Interviewer: The target is the epsilon chain of bacterial ATP synthase, with this sequence: MKKTLYLNVVDTHHEIFHGEITEVTVSGEMGGFTVFLGHAPLLSSLKPGEMHYSTISGEQESLFVSGGIVEVQPNLVTVLADTIIRTEELDAEAAKASMDHAKEKLKTAIVGSKAYEEMQREMEIMKALINLSKTTNRLRIRRY

The starting design is a 63-residue minibinder: MIEKFKKFLKEIEDRGYIEILSIEELSDDELKVTYRTRFNGKDKVNTQTFDLSEPGFVFPIYQ

Backbone model:
């Protein structure tokens, strides 16, 4: 019997995707890595960044993931994400506004407090979102 | 290698992604972990053995 790789993508409230895939690539804390069928067990946190997968039918999807974990089993990958946004729906201007807001709050936050750490995390998320938005636009639109 | 992986497990537990229920060191490079993930109000308990000597095993090694 031929074994296949199954992917579950969930956020805190919903199942975003489940189905058979050929590979999934995520932004781990150590950098991007790709999971294929038969990958050894792995548990890793996710950095804010792109997630990409190909279904067995050949359809490709790209998502922005704000954070979470990836759980790898030999035939199953589960992505437990904080927030997921389709890459074509990214809004770099809104992200810049949010990042500037977080910068202002950091000026008054006590270093080491939960509020300080949360604002730093928000800035990291917004920076990654802005960067992915620029890359996605270049790939779609750039001609030369 | 085990100590770095345990530190990573503690970090993701502190951030609320998982709850570590038990850790059993099977060897210098092999760790059996039982942990809970909570999603959409449901808990799932998983037990996996991680071989940290495996080529291609990747986890955060940072401060």
């Amino acid at each position: 019997m031929k074994k296949t790789l199954y992917l579950n993508v969930v956020d805190t409230h919903h199942e975003i995707f489940h189905g058979e895939i050929t590979e999934v690539t995520v932004s781990g804390e150590m950098g991007g890595f790709t999971v294929f069928l038969g990958h050894a067990p792995l548990l890793s946190s996710l950095k804010p960044g792109e997630m990409h997968y190909s279904t067995i039918s050949g359809e490709q999807e790209s998502l922005f993931v704000s954070g979470g974990i990836v759980e790898v089993q030999p035939n199953l990958v589960t992505v437990l994400a904080d927030t997921i946004i389709r890459t074509e729906e990214l809004d770099a201007e809104a992200a810049k506004a949010s990042m500037d807001h977080a910068k202002e709050k950091l000026k008054t936050a006590i270093v080491g407090s939960k509020a300080y750490e949360e604002m730093q995390r928000e800035m990291e998320i917004m920076k990654a979102l802005i960067n992915l938005s620029k890359t996605t636009n270049r790939l779609r639109i750039r001609r030369y | 290698m085990i100590e770095k992986f345990k530190k990573f497990l503690k970090e993701i537990e502190d951030r609320g992604y998982i709850e570590i229920l038990s850790i059993e060191e099977l060897s210098d490079d092999e760790l059996k972990v039982t942990y809970r993930t909570r999603f959409n109000g449901k808990d799932k308990v998983n037990t996996q053995t991680f071989d940290l000597s495996e080529p291609g095993f990747v986890f955060p090694i940072y401060q």

What is the site like?

Designer: It spans strands and loops, with the target's nonpolar Val10, Phe33, Leu42, Leu43, Ile69 and Leu80 alongside its acidic Glu29, Glu71 and Asp82. All structures and binding outcomes here are computed, not measured.

Interviewer: How does a mutant with Glu30→Lys, Lys44→Tyr, Asn46→Lys and Tyr62→Asp fare?

Designer: It is a poorer predicted binder. These strand and loop substitutions rearrange charge, but neither design can be placed reliably on the target, so contacts offer no explanation. The starting design remains the parent, the best so far.

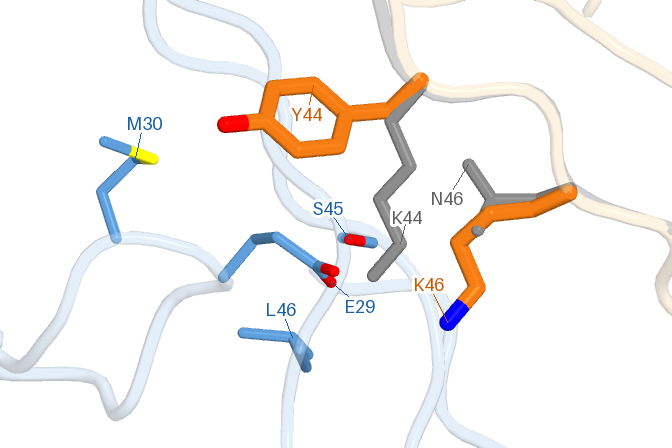
Asn46→Lys and Lys44→Tyr near target Glu29, Met30, Ser45 and Leu46, with the old binder overlaid on the new pose, old side chains gray, new ones orange and target residues blue. These views use one predicted model apiece and draw its polar contacts as dashes; the text goes by what most predictions agree on, which may be fewer bonds.

Interviewer: What about Phe39→Leu with Gln48→Phe?

Designer: The pair, in the second and third strands, is predicted to be damaging. One ring is removed and another added, but the binding arrangement stays uncertain.

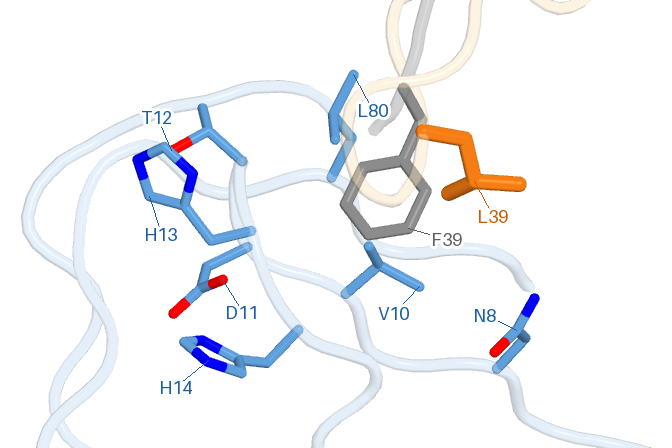
Phe39→Leu near target Val10, Asp11 and Leu80.

Interviewer: And Tyr17→Leu with Phe39→Tyr?

Designer: Also a poorer predicted binder. A loop loses an aromatic ring and a strand gains a hydroxyl, with no dependable pose to interpret.

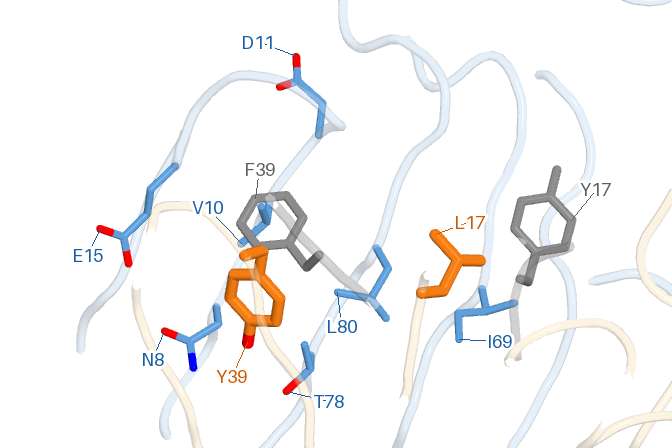
Phe39→Tyr and Tyr17→Leu near target Val10, Ile69 and Leu80.

Interviewer: Gln48→Asp with Phe59→Leu?

Designer: That is predicted to be damaging. The third strand gains a negative charge and the second helix loses a ring, but the placement remains unresolved.

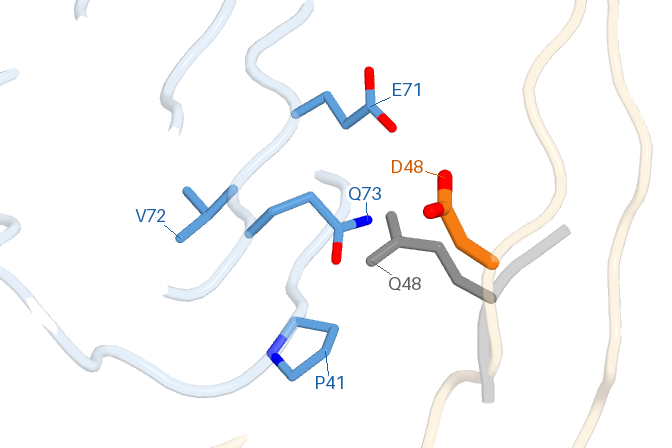
Gln48→Asp near target Pro41, Glu71, Val72 and Gln73.

Interviewer: What does Thr37→Ile do?

Designer: It is predicted to be advantageous, and this mutant becomes the parent. A credible pose emerges, with Ile37 in the second strand resting against target Leu80. Replacing a hydroxyl with hydrocarbon probably suits that nonpolar patch.

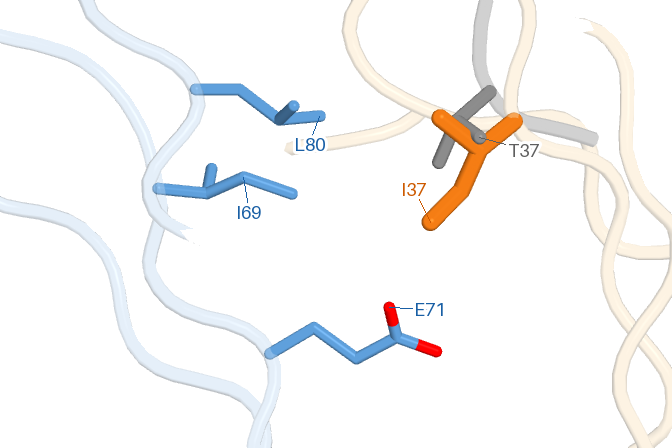
Thr37→Ile near target Ile69, Glu71 and Leu80.

Interviewer: And Asn46→Phe?

Designer: The mutant is a far poorer predicted binder. In the parent's third strand, Asn46 hydrogen-bonds to target Glu71. Phenylalanine's ring cannot donate that bond, which may be why the pose becomes uncertain again.

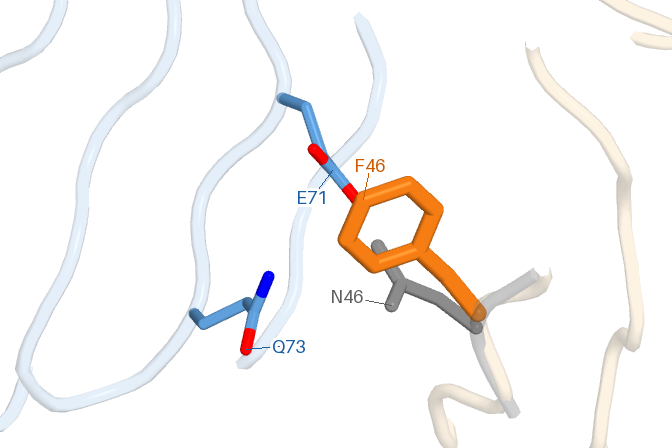
Asn46→Phe near target Glu71 and Gln73, with the mutant overlaid on the parent's pose.

Interviewer: How about Phe39→Gln with Pro60→Ala?

Designer: They give a better predicted binder, and both carry forward. Phe39 lay against target Val10, Asp11, Thr12, Leu80 and Ala81, whereas glutamine only grazes Asn8, Thr78 and Leu80. Position 60, in the second helix, makes little contact either way.

Elsewhere, binder Ile37 gains packing against target Glu71 and Thr78, and binder Phe59 against target Gly31, while binder Asn40 loses hydrogen bonds to the target backbone at Asp11 and His14. The interface may settle differently, but neither substitution can be credited alone.

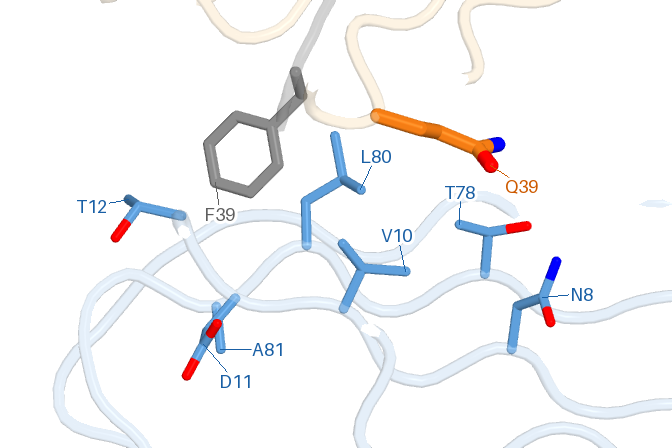
Phe39→Gln near target Asn8, Val10, Thr78 and Leu80.

Interviewer: What happens with Asn40→Ser?

Designer: It is predicted to be damaging. This loop asparagine hydrogen-bonds to the backbone of target Thr12 and leans on Thr12 and His13. Serine, probably too short, merely brushes that loop. Binder Ile37 also loses its packing with target Thr78 and Leu80.

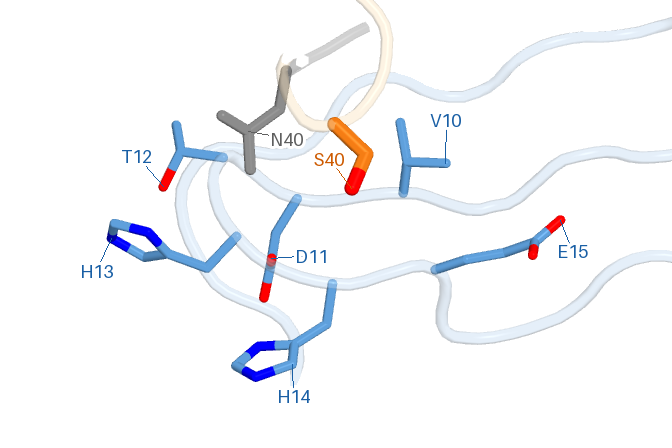
Asn40→Ser near target Thr12, His13 and His14.

Interviewer: Take Phe5→Tyr, Asn40→Leu, Glu54→Asp and Gln63→Asn together.

Designer: The combination is predicted to be advantageous and becomes the parent. In the first helix, Phe5 hardly reached target Leu43, but tyrosine hydrogen-bonds to its backbone. Leu40 trades asparagine's hydrogen bond for packing against target Val10, His13 and His14. In the loops, Asp54 keeps the contact with target Ala40, while Asn63 draws back from target Met30. The new bond and packing are plausible contributors, though neither is isolated.

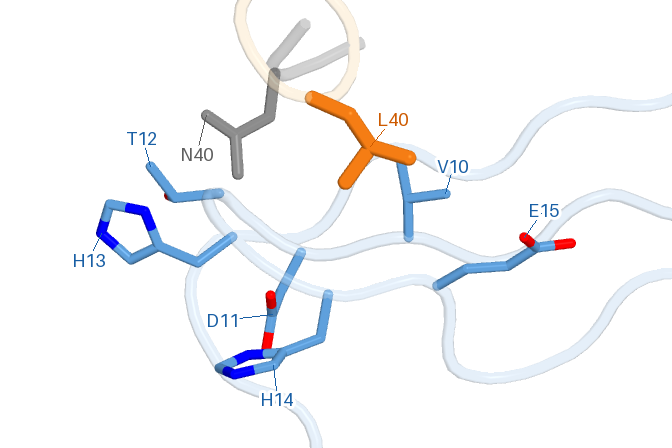
Asn40→Leu near target Val10, His13 and His14.

Interviewer: What of Gly56→Asp?

Designer: It is predicted to be tolerated, with no clear gain, so the parent stays. Glycine in the second helix skims target His39. Aspartate packs there and hydrogen-bonds to the backbone of target Ala40, but the cost of stripping water from its charge may offset that.

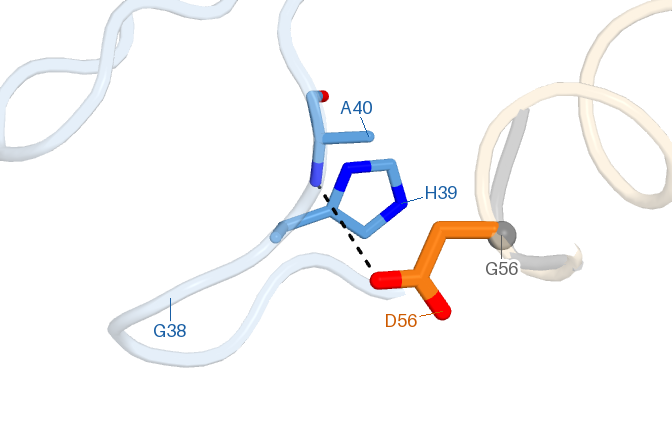
Gly56→Asp near target Gly38, His39 and Ala40.

Interviewer: And Phe8→Trp, Leu9→Phe, Tyr35→Lys and Ala60→Leu?

Designer: That mutant is a much poorer predicted binder. In the first helix, Trp8 loses phenylalanine's contact with target Glu29 but bonds to the backbone of target Leu43, which position 9 still touches. In the second strand, Lys35 replaces tyrosine's hydrogen bond to target Glu71 with a salt bridge. Position 60 shifts from target Phe33 to Leu42.

Meanwhile, binder Tyr5 loses its hydrogen bond and binder Ile37 leaves target Ile69. The bulkier residues may disturb the fit, but no single cause is established.

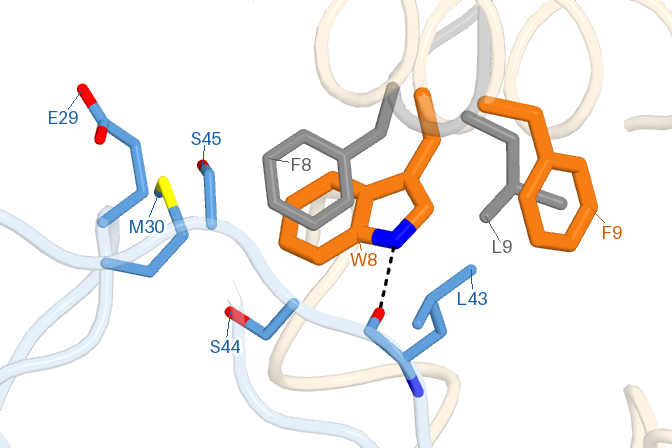
Phe8→Trp and Leu9→Phe near target Glu29, Met30, Leu43 and Ser44.

Interviewer: How does Ile37→Met compare?

Designer: It is predicted to be tolerated, about level with the parent, and is not kept. Methionine meets target Glu71 instead of Ile69 and Leu80, while binder Ile12 picks up target Ile69, perhaps compensating.

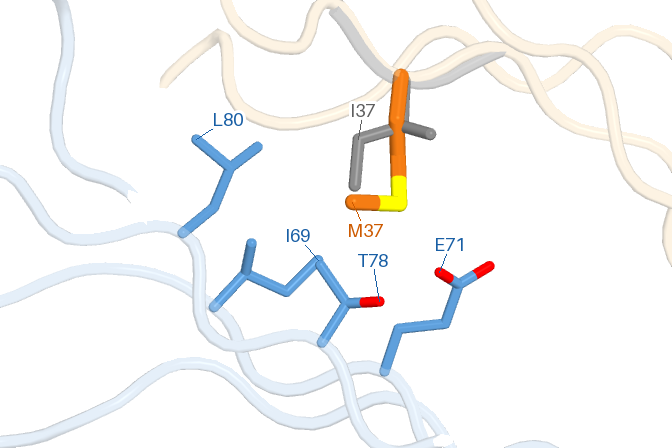
Ile37→Met near target Ile69, Glu71 and Leu80.

Interviewer: What about Tyr5→Asp, Phe8→Leu, Ile12→Val and Leu40→Ile?

Designer: Together they are predicted to be severely damaging. In the parent, positions 5, 8 and 12 engage target Glu29, Met30 and Leu43 through Ser45. None of their smaller replacements holds a lasting contact, suggesting that the first helix loses its grip. Ile40 keeps target His13 and His14 but loses Val10.

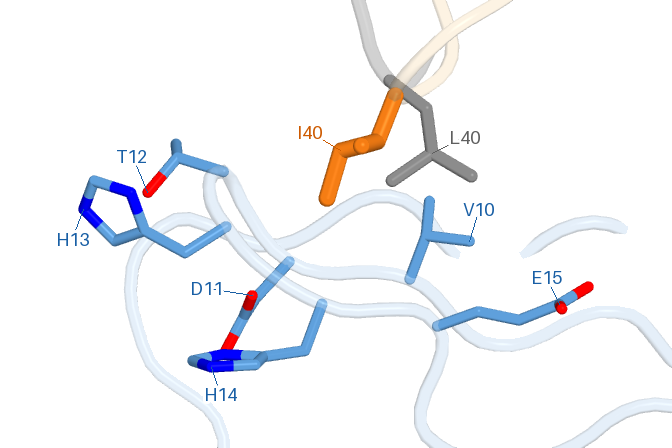
Leu40→Ile near target Val10, His13 and His14.

Interviewer: And Ile37→Thr with Gln39→Phe, restoring two starting residues?

Designer: The pair is predicted to be tolerated, with little net change, and the parent stands. Thr37 gives up isoleucine's packing with target Ile69 and Leu80, while Phe39 covers target Val10, Thr78 and Leu80, which glutamine only grazed. Binder Ala60 and Ile61 also gain target Leu42. Nonpolar contact from position 39 may stand in for that from 37.

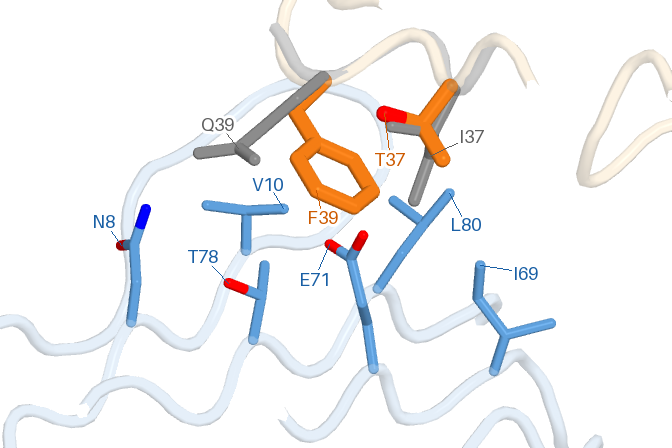
Gln39→Phe and Ile37→Thr near target Val10, Ile69, Thr78 and Leu80.

Interviewer: Gln39→Asn with Phe57→Leu?

Designer: This is a far poorer predicted binder, which the local contacts hardly explain. Asn39 loses faint contacts with target Thr78 and Leu80, and position 57, in the second helix, still meets target Leu42. A wider shift may matter: binder Phe8 moves from target Glu29 and Met30 to Leu43, and binder Ile12 loses target Ser44.

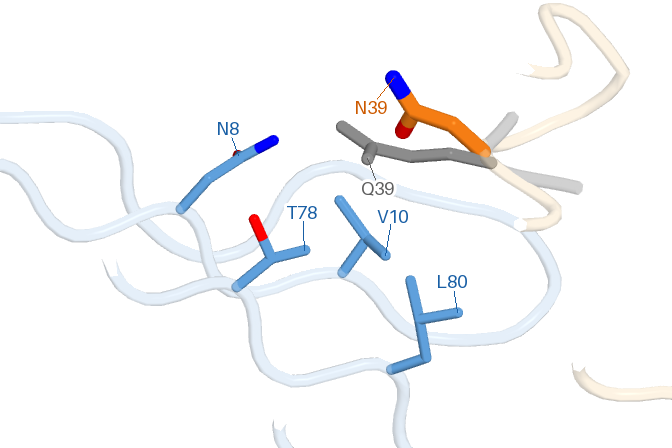
Gln39→Asn near target Asn8, Val10, Thr78 and Leu80.

Interviewer: What do Ile18→Phe and Ala60→Met do?

Designer: They are predicted to be strongly damaging. In a loop, Phe18 presses against target Leu43 and Ile69, which isoleucine scarcely reached, and position 60 swaps target Phe33 for Leu42. Binder Ile37 loses target Ile69, and binder Phe59 loses target Phe33, so the added bulk may displace existing packing.

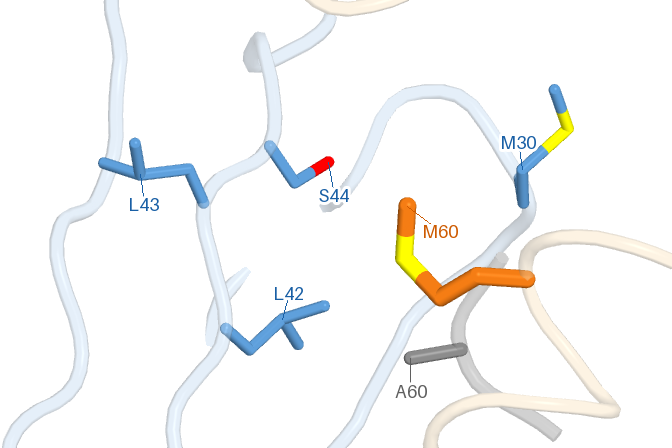
Ala60→Met near target Met30, Leu42, Leu43 and Ser44, with the old binder overlaid on the new pose.

Interviewer: Which design is best overall?

Designer: The one carrying Phe5→Tyr, Thr37→Ile, Phe39→Gln, Asn40→Leu, Glu54→Asp, Pro60→Ala and Gln63→Asn. It is a far better predicted binder than the start, with a confidently modelled interface.

Its sequence is: MIEKYKKFLKEIEDRGYIEILSIEELSDDELKVTYRIRQLGKDKVNTQTFDLSDPGFVFAIYN

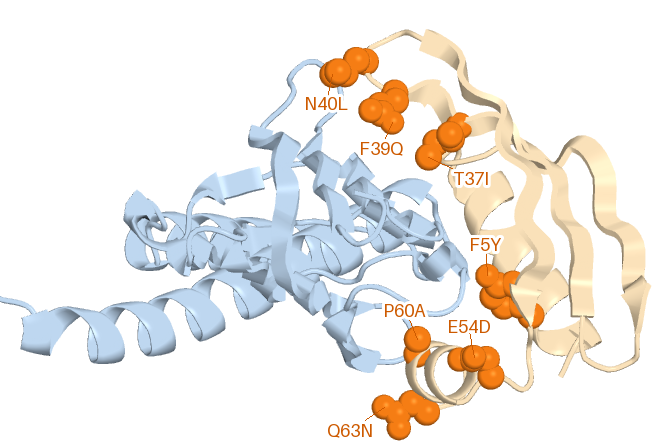
The whole final complex, with the target pale blue, the binder pale orange and side chains that differ from the start as orange spheres.

Interviewer: So what does this target want from a binder?

Designer: The predictions favor nonpolar packing supported by hydrogen bonds. On the binder's first helix, that means sizeable side chains, Tyr5, Phe8, Leu9 and Ile12, along target Met30 and Leu43 through Ser45. Target Leu80 suits a nonpolar partner, with binder Ile37 the only gain shown by a single substitution. Position 40 appears to need enough reach to meet the target's His13 loop, as leucine has.

Target Glu71 takes hydrogen bonds from binder Tyr35 and Asn46. The model also pairs binder Arg15 with target Glu29 and binder Tyr17 with target Asp82, while the binder's aromatic Phe50, Phe57 and Phe59 cover the target's Leu42 and Phe33 region.

The predictions disfavor phenylalanine at binder position 46 and serine at 40. On evidence from combined substitutions only, they also argue against shrinking the first helix's contact residues, shortening 39 and 57 together, or enlarging Ala60.